User: This site poses an awkward chemical problem. Acidic side chains sit close to basic ones, with exposed aromatic rings between them, so a binder must offer charge and greasy surface in the right places. The target is a DUF479 domain-containing protein from Croceimicrobium, and the sequence may be only one domain of it.

Target sequence: MNFLAHLALSDNDPEIMIGNSIADFTRRKFYDQYSEGIRKGIELHHFIDEFTDSHAIVGEMLEAWRPAQGKYAGVVNDIVMDHFLARSFNSWTGENLEAFAQKAYDLFRDYWSVLPERAQHTFTYMERGNWLKNYQHRHGLESSLNGMSRRAQNENRMAHAVVQLDRQEDFFKERFENFFPELQKAVQDQL

The binder is a 65-residue minibinder.

Starting binder sequence: MTREEMKEDIKRLAREYYKMLNKNPGAAVITYMAMMAASRHFGLSTDEEVEELLEDVKGELENDS

Folding the sequences together gives this model.
């Protein structure tokens, strides 16, 4: 799962949302610098990723990606899952996606001084590009997929993933819809 | 794919990240995120492993420049 899912699963708790968003930008030796709430968010981030990566339904999705995407199947699937979450965000969360995205950007600003430098850099461009809102659109999906471009083979990873998603949308969407409630429940139990 | 092949692929993404940082910071950030996601899915997600790969790449590019 990428930024949108992690934020959406943080119980609307400001410090859990911050911790969940910065987990990939910090290390365990720095955890003493963070409040208890931020540390809880970092731990929740790793729980979400571990639960997702080991889940049988996600495994079925990964097997479908693997022929064309190989070792990047999981990266592609994470992007696609945030895309499906964004497309039906109100149905999953009861919140408007654009308003939720703005709340997240405002929250990053409120906590700016405690964010790791690479997180500050990332969130600057996330806000400028409105990535959280744009995950619902094909343009946002394509932008995220471009970050994985393979240079040496002239392989168009984005085009392969988009073609496969268009051909198999119901397969992936149905599996996301069966998986995500289990993740929501697991996160509630973890909190 | 071997663990060394996976590490080399992460290093390729890290090189793209560093090369783009000054030229196109927005694209660099997207590549960094892809690198971190790939590291996690490859089983290379320990803080020490990823940071070691980043420092190795940074040193390589400084020496080659």
């Amino acid at each position: 799962m990428n930024f949108l899912a992690h934020l959406a699963l943080s119980d609307n708790d400001p410090e859990i949302m911050i911790g969940n968003s910065i987990a990939d930008f910090t290390r365990r030796k720095f955890y003493d610098q963070y409040s208890e709430g931020i540390r809880k968010g970092i731990e929740l981030h790793h729980f979400i990723d571990e639960f997702t990566d080991s889940h049988a339904i996600v495994g079925e999705m990964l097997e479908a990606w693997r022929p064309a995407q190989g070792k990047y199947a999981g990266v592609v699937n994470d992007i696609v899952m945030d895309h499906f979450l964004a497309r039906s965000f109100n149905s999953w969360t009861g919140e408007n996606l654009e308003a939720f995205a703005q709340k997240a950007y405002d929250l990053f600003r409120d906590y700016w001084s405690v964010l790791p430098e690479r997180a500050q850099h990332t969130f600057t461009y996330m806000e400028r590009g409105n990535w959280l809102k744009n995950y619902q659109h094909r343009h946002g999906l394509e932008s995220s997929l471009n970050g994985m471009s393979r240079r040496a083979q002239n392989e168009n990873r984005m085009a392969h993933a988009v073609v496969q998603l268009d051909r198999q949308e119901d397969f992936f969407k149905e599996r996301f819809e069966n998986f995500f409630p289990e993740l929501q429940k697991a996160v509630q139990d973890q909190l | 794919m071997t663990r060394e092949e996976m590490k080399e692929d992460i290093k390729r993404l890290a090189r793209e990240y560093y090369k783009m940082l000054n030229k196109n910071p927005g694209a660099a950030v997207i590549t960094y995120m892809a690198m971190m996601a790939a590291s996690r899915h490859f089983g290379l997600s320990t803080d020490e492993e990823v940071e070691e790969l980043l420092e190795d790449v940074k040193g390589e590019l400084e020496n080659d420049s």

How does it sit on the target?

Reply: Mostly through its second helix. The binder's Arg40 pairs with the target's Asp49, Asp53 and Asp78, and His41 beside it reaches Asp78 and Gly74. Phe42 lies on the target's Lys71 and Tyr72, while Ile30 and Met33 lean on Trp131. Structures and binding effects here are all computed, not measured, and may be mistaken.

User: Take glycine 26 to glutamate, on helix 2. Could you describe how this mutant fares against the parent sequence?

Reply: It is predicted to fare better, so it becomes the parent sequence. Gly26 hardly meets the target's Tyr125. Glu26 rests against that ring and hydrogen-bonds to Trp131, probably because it brings a polar side chain where glycine has none.

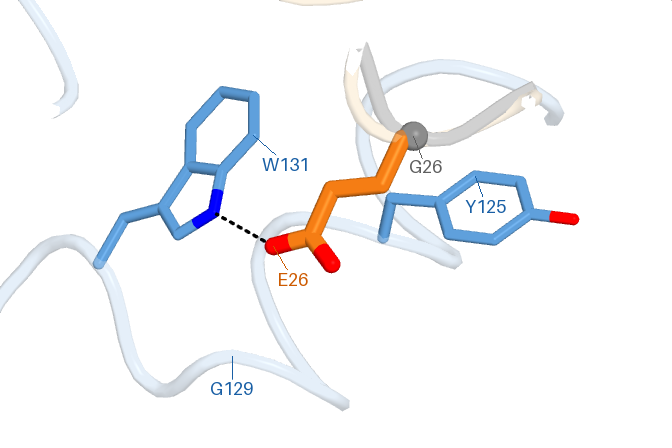
Close-up of glycine 26 to glutamate with the target's Tyr125, Gly129 and Trp131; the old side chain is gray, the new one orange and the target's residues blue. Dashes in these pictures mark polar contacts in a single prediction; the text counts only contacts that most of the models share.

User: Next, a triple mutant: alanine 27 to glutamate and histidine 41 to arginine on helix 2, and asparagine 63 to glutamate in the tail. Does it retain less predicted affinity than the parent sequence?

Reply: Yes, it is expected to retain less, and the parent sequence stays. Glu27 gains a salt bridge with the target's Arg150, but Arg41 gives up His41's contacts with Gly74, Val75 and Asp78. Residue 63 touches nothing either way. The binder also shifts, losing Glu26's contact with Tyr125 and Ile30's with Trp131. One new ion pair probably can't offset all that.

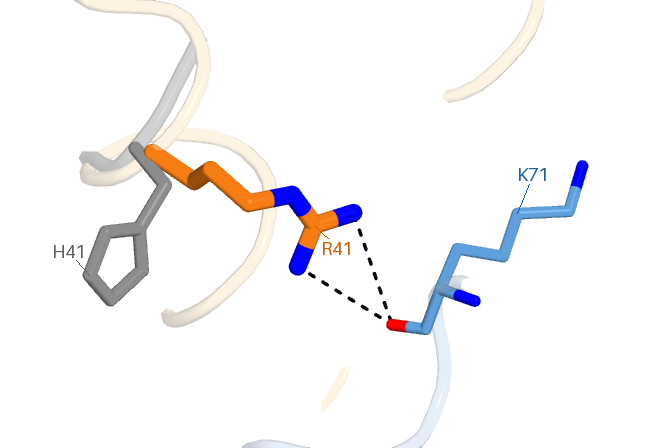
Close-up of histidine 41 to arginine, the old binder laid onto the new pose, with the target's Lys71.

User: I'm curious whether serine 45 to phenylalanine, just past helix 2, leaves the target bound more firmly than the parent sequence does.

Reply: No, far less firmly, by prediction, so the parent sequence is kept. Ser45 has no steady contact to lose, and the mutant has no binding arrangement the model trusts. The contacts don't explain the drop.

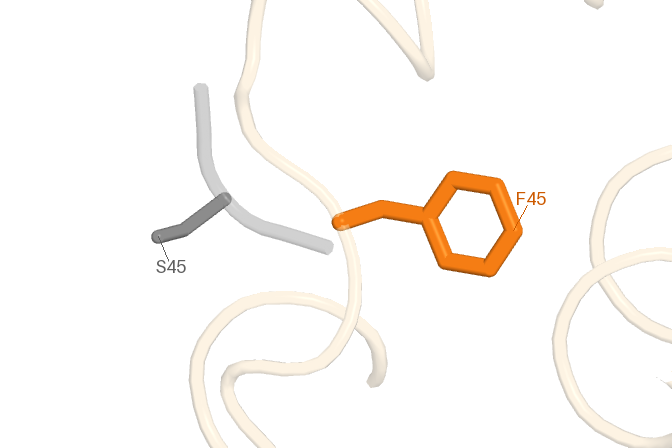
Close-up of serine 45 to phenylalanine, the variant laid onto the earlier design's pose, with no target residue close enough to be drawn.

User: Now tyrosine 18 to glutamate on helix 1, histidine 41 to arginine, and glutamate 60 to phenylalanine in the tail. How does this mutant fare?

Reply: Far worse, the predictions say, and the parent sequence stands. Tyr18 only grazes the target's Arg118 and Glu60 touches nothing, so His41, with its bonds to Gly74 and Asp78, is the one established contact replaced. Arginine's positive charge should suit Asp78, so charge alone doesn't explain the result. No reliable pose emerges to show more.

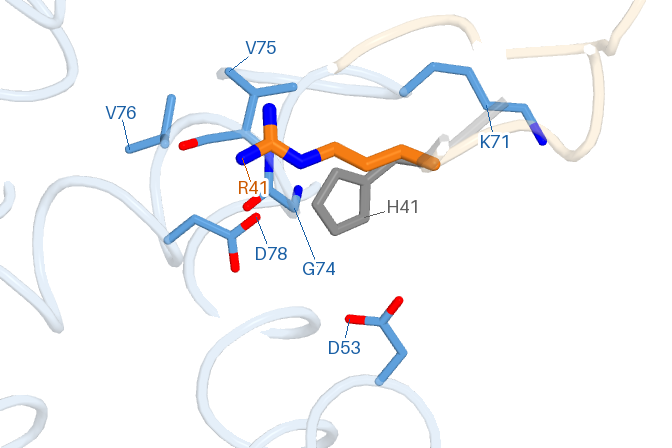
Close-up of histidine 41 to arginine, the variant laid onto the earlier design's pose, with the target's Asp53, Lys71, Gly74, Val75, Val76 and Asp78.

User: Staying on helix 2, consider isoleucine 30 to valine, arginine 40 to leucine and phenylalanine 42 to tyrosine together. Does this mutant retain less predicted affinity than the parent sequence?

Reply: Yes, it is modelled as retaining less, and it isn't carried forward. Val30 trades the target's Trp131 for Ile79, Ser144 and Met148. Leu40 loses all three aspartates, and Tyr42 loses Lys71 and Tyr72. The binder shifts too. Leucine has no charge to offer the acids, which is a likely part of the cost, though the three substitutions can't be separated.

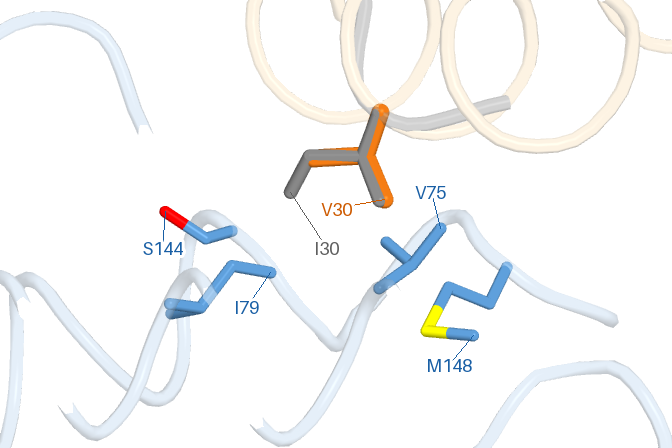
Close-up of isoleucine 30 to valine, the old binder laid onto the new pose, with the target's Val75, Ile79, Ser144 and Met148.

User: I'd like to know whether alanine 38 to leucine, on the same helix, is expected to leave the target bound more firmly.

Reply: No, about as firmly, by prediction, so the parent sequence doesn't change. Ala38 and Leu38 both lie against the target's Tyr72. Phe42 loses its own contact with that ring while Tyr17 gains a hydrogen bond to Arg118, so gains and losses may roughly cancel.

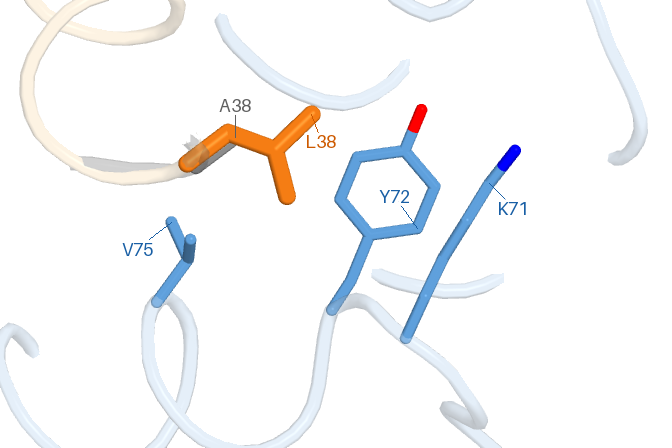
Close-up of alanine 38 to leucine with the target's Lys71, Tyr72 and Val75.

User: What about methionine 20 to isoleucine on helix 1, with glutamate 48 to serine and leucine 54 to phenylalanine on helix 3? How does that mutant fare?

Reply: It is predicted to fare worse, and the parent sequence holds. Phe54 settles on the target's Arg118, which Leu54 hardly reaches. Ile20 loses a faint touch on Arg150, Ser48 comes near Arg27, and Ala34 drops its contact with Gly147. These small changes don't clearly account for the result.

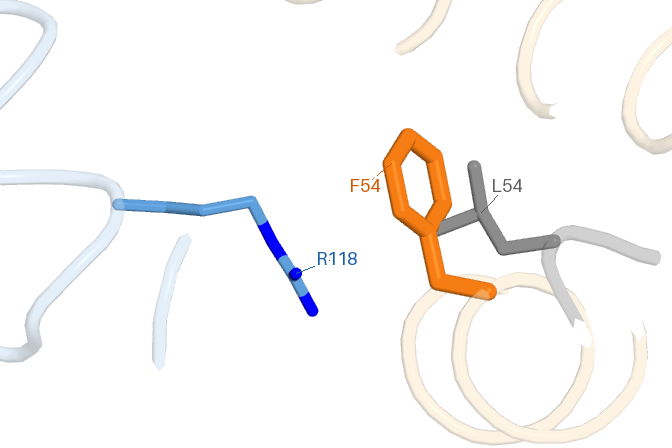
Close-up of leucine 54 to phenylalanine with the target's Arg118.

User: Back on helix 2, there is proline 25 to asparagine, alanine 34 to arginine and arginine 40 to isoleucine. Does this mutant retain less predicted affinity?

Reply: Yes, far less is expected, and it is set aside. In the parent sequence, Pro25 sits on the target's Tyr125, Ala34 on Gly147, and Arg40 among the aspartates. The mutant's pose is too uncertain to read. Uncharged isoleucine can't replace arginine's ion pairs, a plausible contributor among three.

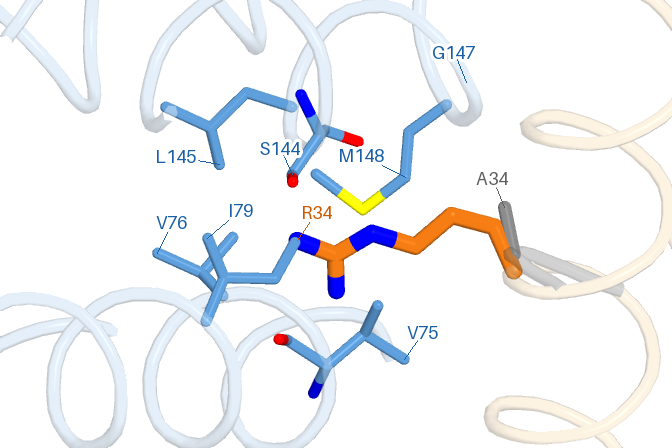
Close-up of alanine 34 to arginine, the variant laid onto the earlier design's pose, with the target's Val75, Val76, Ile79, Ser144, Leu145, Gly147 and Met148.

User: Three substitutions on helix 1 now: methionine 6 to isoleucine, aspartate 9 to glutamate and tyrosine 17 to phenylalanine. Is the target expected to be bound more firmly?

Reply: No, less firmly, by prediction, and the parent sequence remains. Glu9 keeps Asp9's hydrogen bond to the target's Tyr72, and Phe17 finds Tyr125 and Trp131. Residue 6 makes no steady contact before or after. But the binder moves, and Glu26, Ile30 and Tyr32 lose Tyr125, Trp131 and Arg118 respectively. The new contacts seem not to repay those losses.

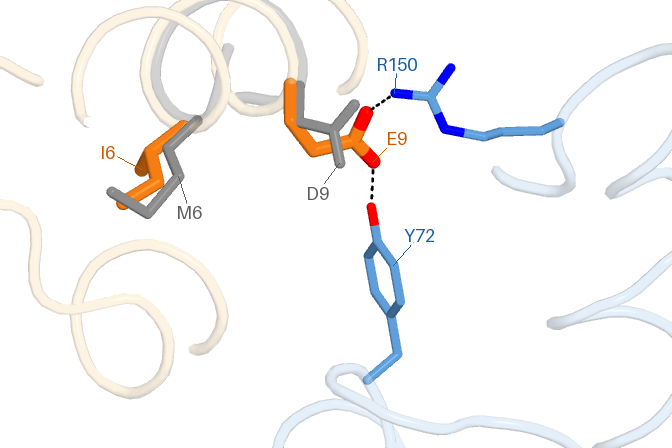
Close-up of aspartate 9 to glutamate and methionine 6 to isoleucine, the old binder laid onto the new pose, with the target's Tyr72 and Arg150.

User: Then glutamate 26 to arginine, alone. How does it fare?

Reply: Far worse, according to the predictions, so Glu26 stays in the parent sequence. Glu26 touches the target's Tyr125 and hydrogen-bonds to Trp131. With Arg26 no dependable pose appears. The target's Arg128 is nearby, so like charges may repel.

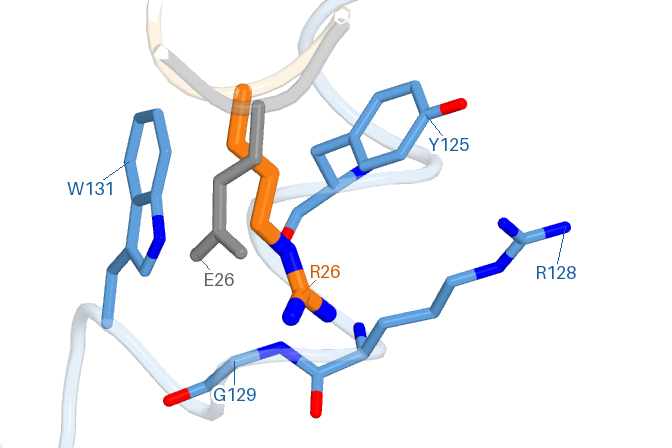
Close-up of glutamate 26 to arginine, the variant laid onto the earlier design's pose, with the target's Tyr125, Arg128, Gly129 and Trp131.

User: Next come glutamate 16 to glutamine on helix 1, phenylalanine 42 to isoleucine on helix 2, and aspartate 47 to phenylalanine in the loop after it. Does this mutant retain less predicted affinity?

Reply: Yes, somewhat less is predicted, and the parent sequence is unchanged. Gln16 gains the target's Arg151 and Ala152, and Phe47 covers Thr26 as well as Arg27. Ile42, however, loses Lys71 and Tyr72, perhaps because it lacks an aromatic ring. The pose shifts as well, so the blame can't be assigned to one substitution.

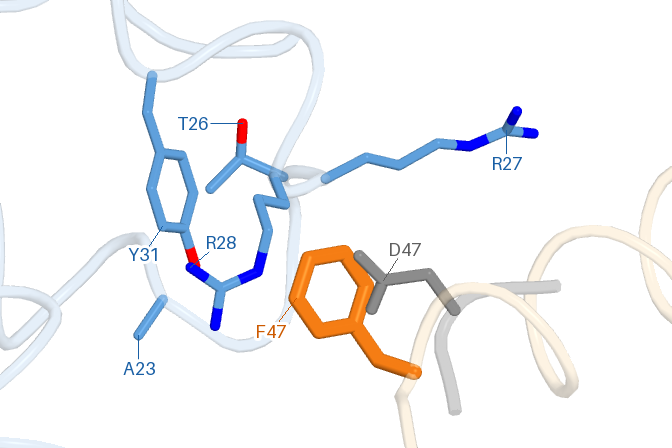
Close-up of aspartate 47 to phenylalanine with the target's Ala23, Thr26, Arg27, Arg28 and Tyr31.

User: I'm wondering about isoleucine 30 to valine, arginine 40 to methionine and phenylalanine 42 to valine. Is binding expected to be firmer than with the parent sequence?

Reply: No, much less firm, by prediction, and the parent sequence carries on. The replaced side chains hold the target's Trp131, its three aspartates, and Lys71 with Tyr72. The mutant yields no trustworthy pose. Methionine, like leucine and isoleucine, carries no charge for the aspartates, which probably hurts.

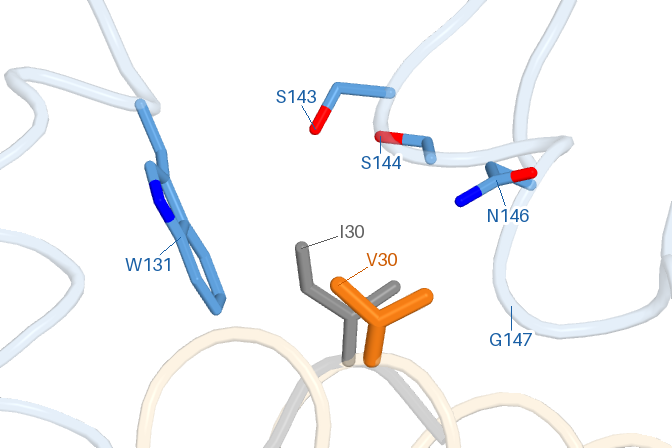
Close-up of isoleucine 30 to valine, the variant laid onto the earlier design's pose, with the target's Trp131, Ser143, Ser144, Asn146 and Gly147.

User: How does tyrosine 17 to phenylalanine fare by itself?

Reply: Far worse, as modelled, so Tyr17 is retained. Tyr17 only brushes the target's Arg118, and Phe17 has no steady contact. The lost hydroxyl may matter beside a charged residue, but so slight a contact doesn't explain so large a drop.

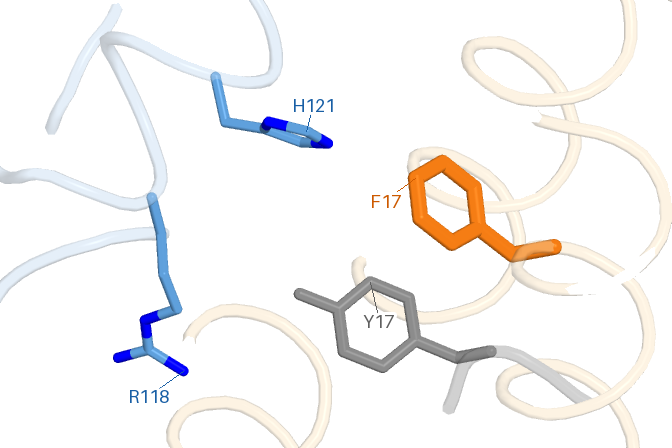
Close-up of tyrosine 17 to phenylalanine with the target's Arg118 and His121.

User: Now valine 29 to alanine on helix 2, with glutamate 60 to phenylalanine and asparagine 63 to glutamate in the tail. Does this mutant retain less predicted affinity than the parent sequence?

Reply: No, it is predicted to hold far more, and it becomes the new parent sequence. Ala29 keeps the target's Thr122 and Trp131 but gives up His121. Phe60 reaches Thr26, Arg27 and Phe30, where Glu60 touches nothing, and Glu63 stays clear of the target. Tyr17 also gains a hydrogen bond to Arg118. Phe60's greasy ring probably helps beside Phe30, but the three substitutions are untested singly.

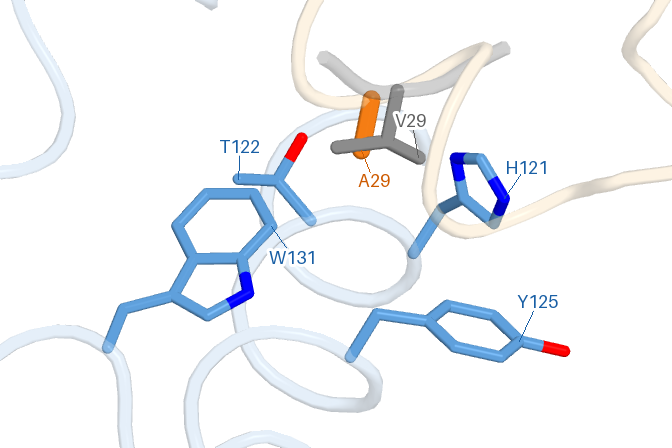
Close-up of valine 29 to alanine with the target's His121, Thr122, Tyr125 and Trp131.

User: On this new parent sequence, take arginine 12 to tyrosine, tyrosine 32 to arginine and arginine 40 to glutamate. Is the target expected to be held more firmly?

Reply: No, far less firmly, by prediction, and the new parent sequence stays. There, Arg12 hydrogen-bonds to the target's Tyr72, Tyr32 meets Phe25 and Arg118, and Arg40 pairs with the aspartates. The mutant's pose can't be relied on. Glu40 would put negative charge among acids, a likely penalty, though not an isolated one.

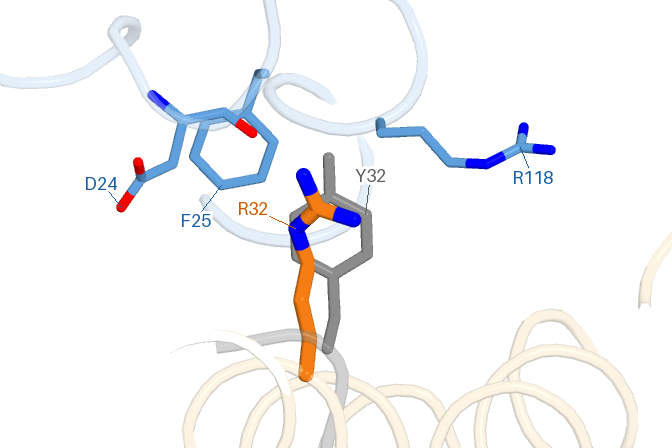
Close-up of tyrosine 32 to arginine, the variant laid onto the earlier design's pose, with the target's Asp24, Phe25 and Arg118.

User: And methionine 1 to glutamine, aspartate 9 to tryptophan and alanine 38 to isoleucine? How does that mutant fare?

Reply: Far worse, the predictions suggest, so it isn't adopted. Gln1 leaves the target's Lys71. Trp9 takes up Lys71 but loses Asp9's hydrogen bond to Tyr72, as it has no carboxylate, and Ile38 makes no steady contact. The binder shifts, and Glu26 and Ile30 lose Tyr125 and Trp131. No single substitution can be blamed.

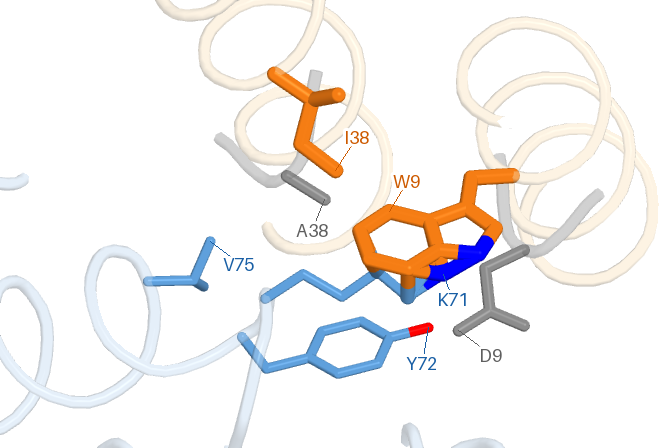
Close-up of aspartate 9 to tryptophan and alanine 38 to isoleucine with the target's Lys71, Tyr72 and Val75.

User: Which sequence is the overall best, then?

Reply: The one carrying glutamate 26, alanine 29, phenylalanine 60 and glutamate 63, predicted to be far better than the start.

Final binder sequence: MTREEMKEDIKRLAREYYKMLNKNPEAAAITYMAMMAASRHFGLSTDEEVEELLEDVKGFLEEDS

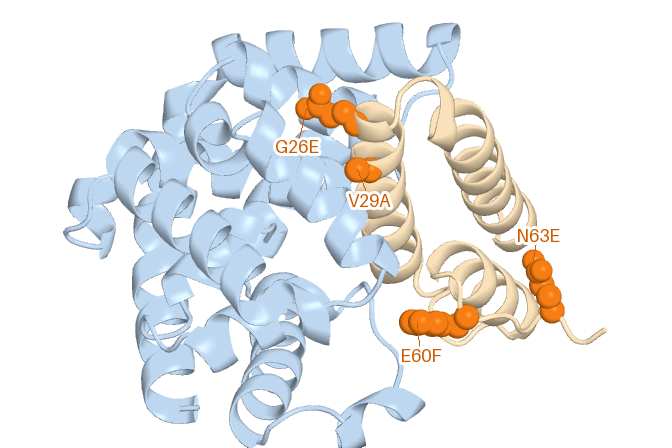
The whole final complex, target pale blue and binder pale orange, with the side chains that differ from the start as orange spheres.

User: What does this target want from a binder?

Reply: The predictions favor a second helix that matches each patch in turn. Position 40 faces the target's Asp49, Asp53 and Asp78 and seems to need a positive charge: leucine, isoleucine, methionine and glutamate all accompany losses, though never alone. Histidine suits position 41, by Gly74 and Asp78; arginine there fails twice, both times in company. Phenylalanine looks best at 42, against Lys71 and Tyr72, with the same caveat for tyrosine, isoleucine and valine.

Near Tyr125 and Trp131, the evidence at position 26 is cleaner, since single substitutions favor glutamate over both glycine and arginine. Isoleucine 30 adds greasy contact with Trp131, and alanine is enough at 29. On helix 1, keep tyrosine at 17, where phenylalanine alone is costly, and an acid at 9 to bond with Tyr72. In the tail, an aromatic at 60 can cover Thr26, Arg27 and Phe30, though its own share of the gain is unknown.

Avoid phenylalanine at 45, even though it lies off the interface. Position 38 accepts leucine without benefit. Above all, be wary of substitutions that shift the whole binder: new contacts gained that way don't make up for the old ones in any of these predictions.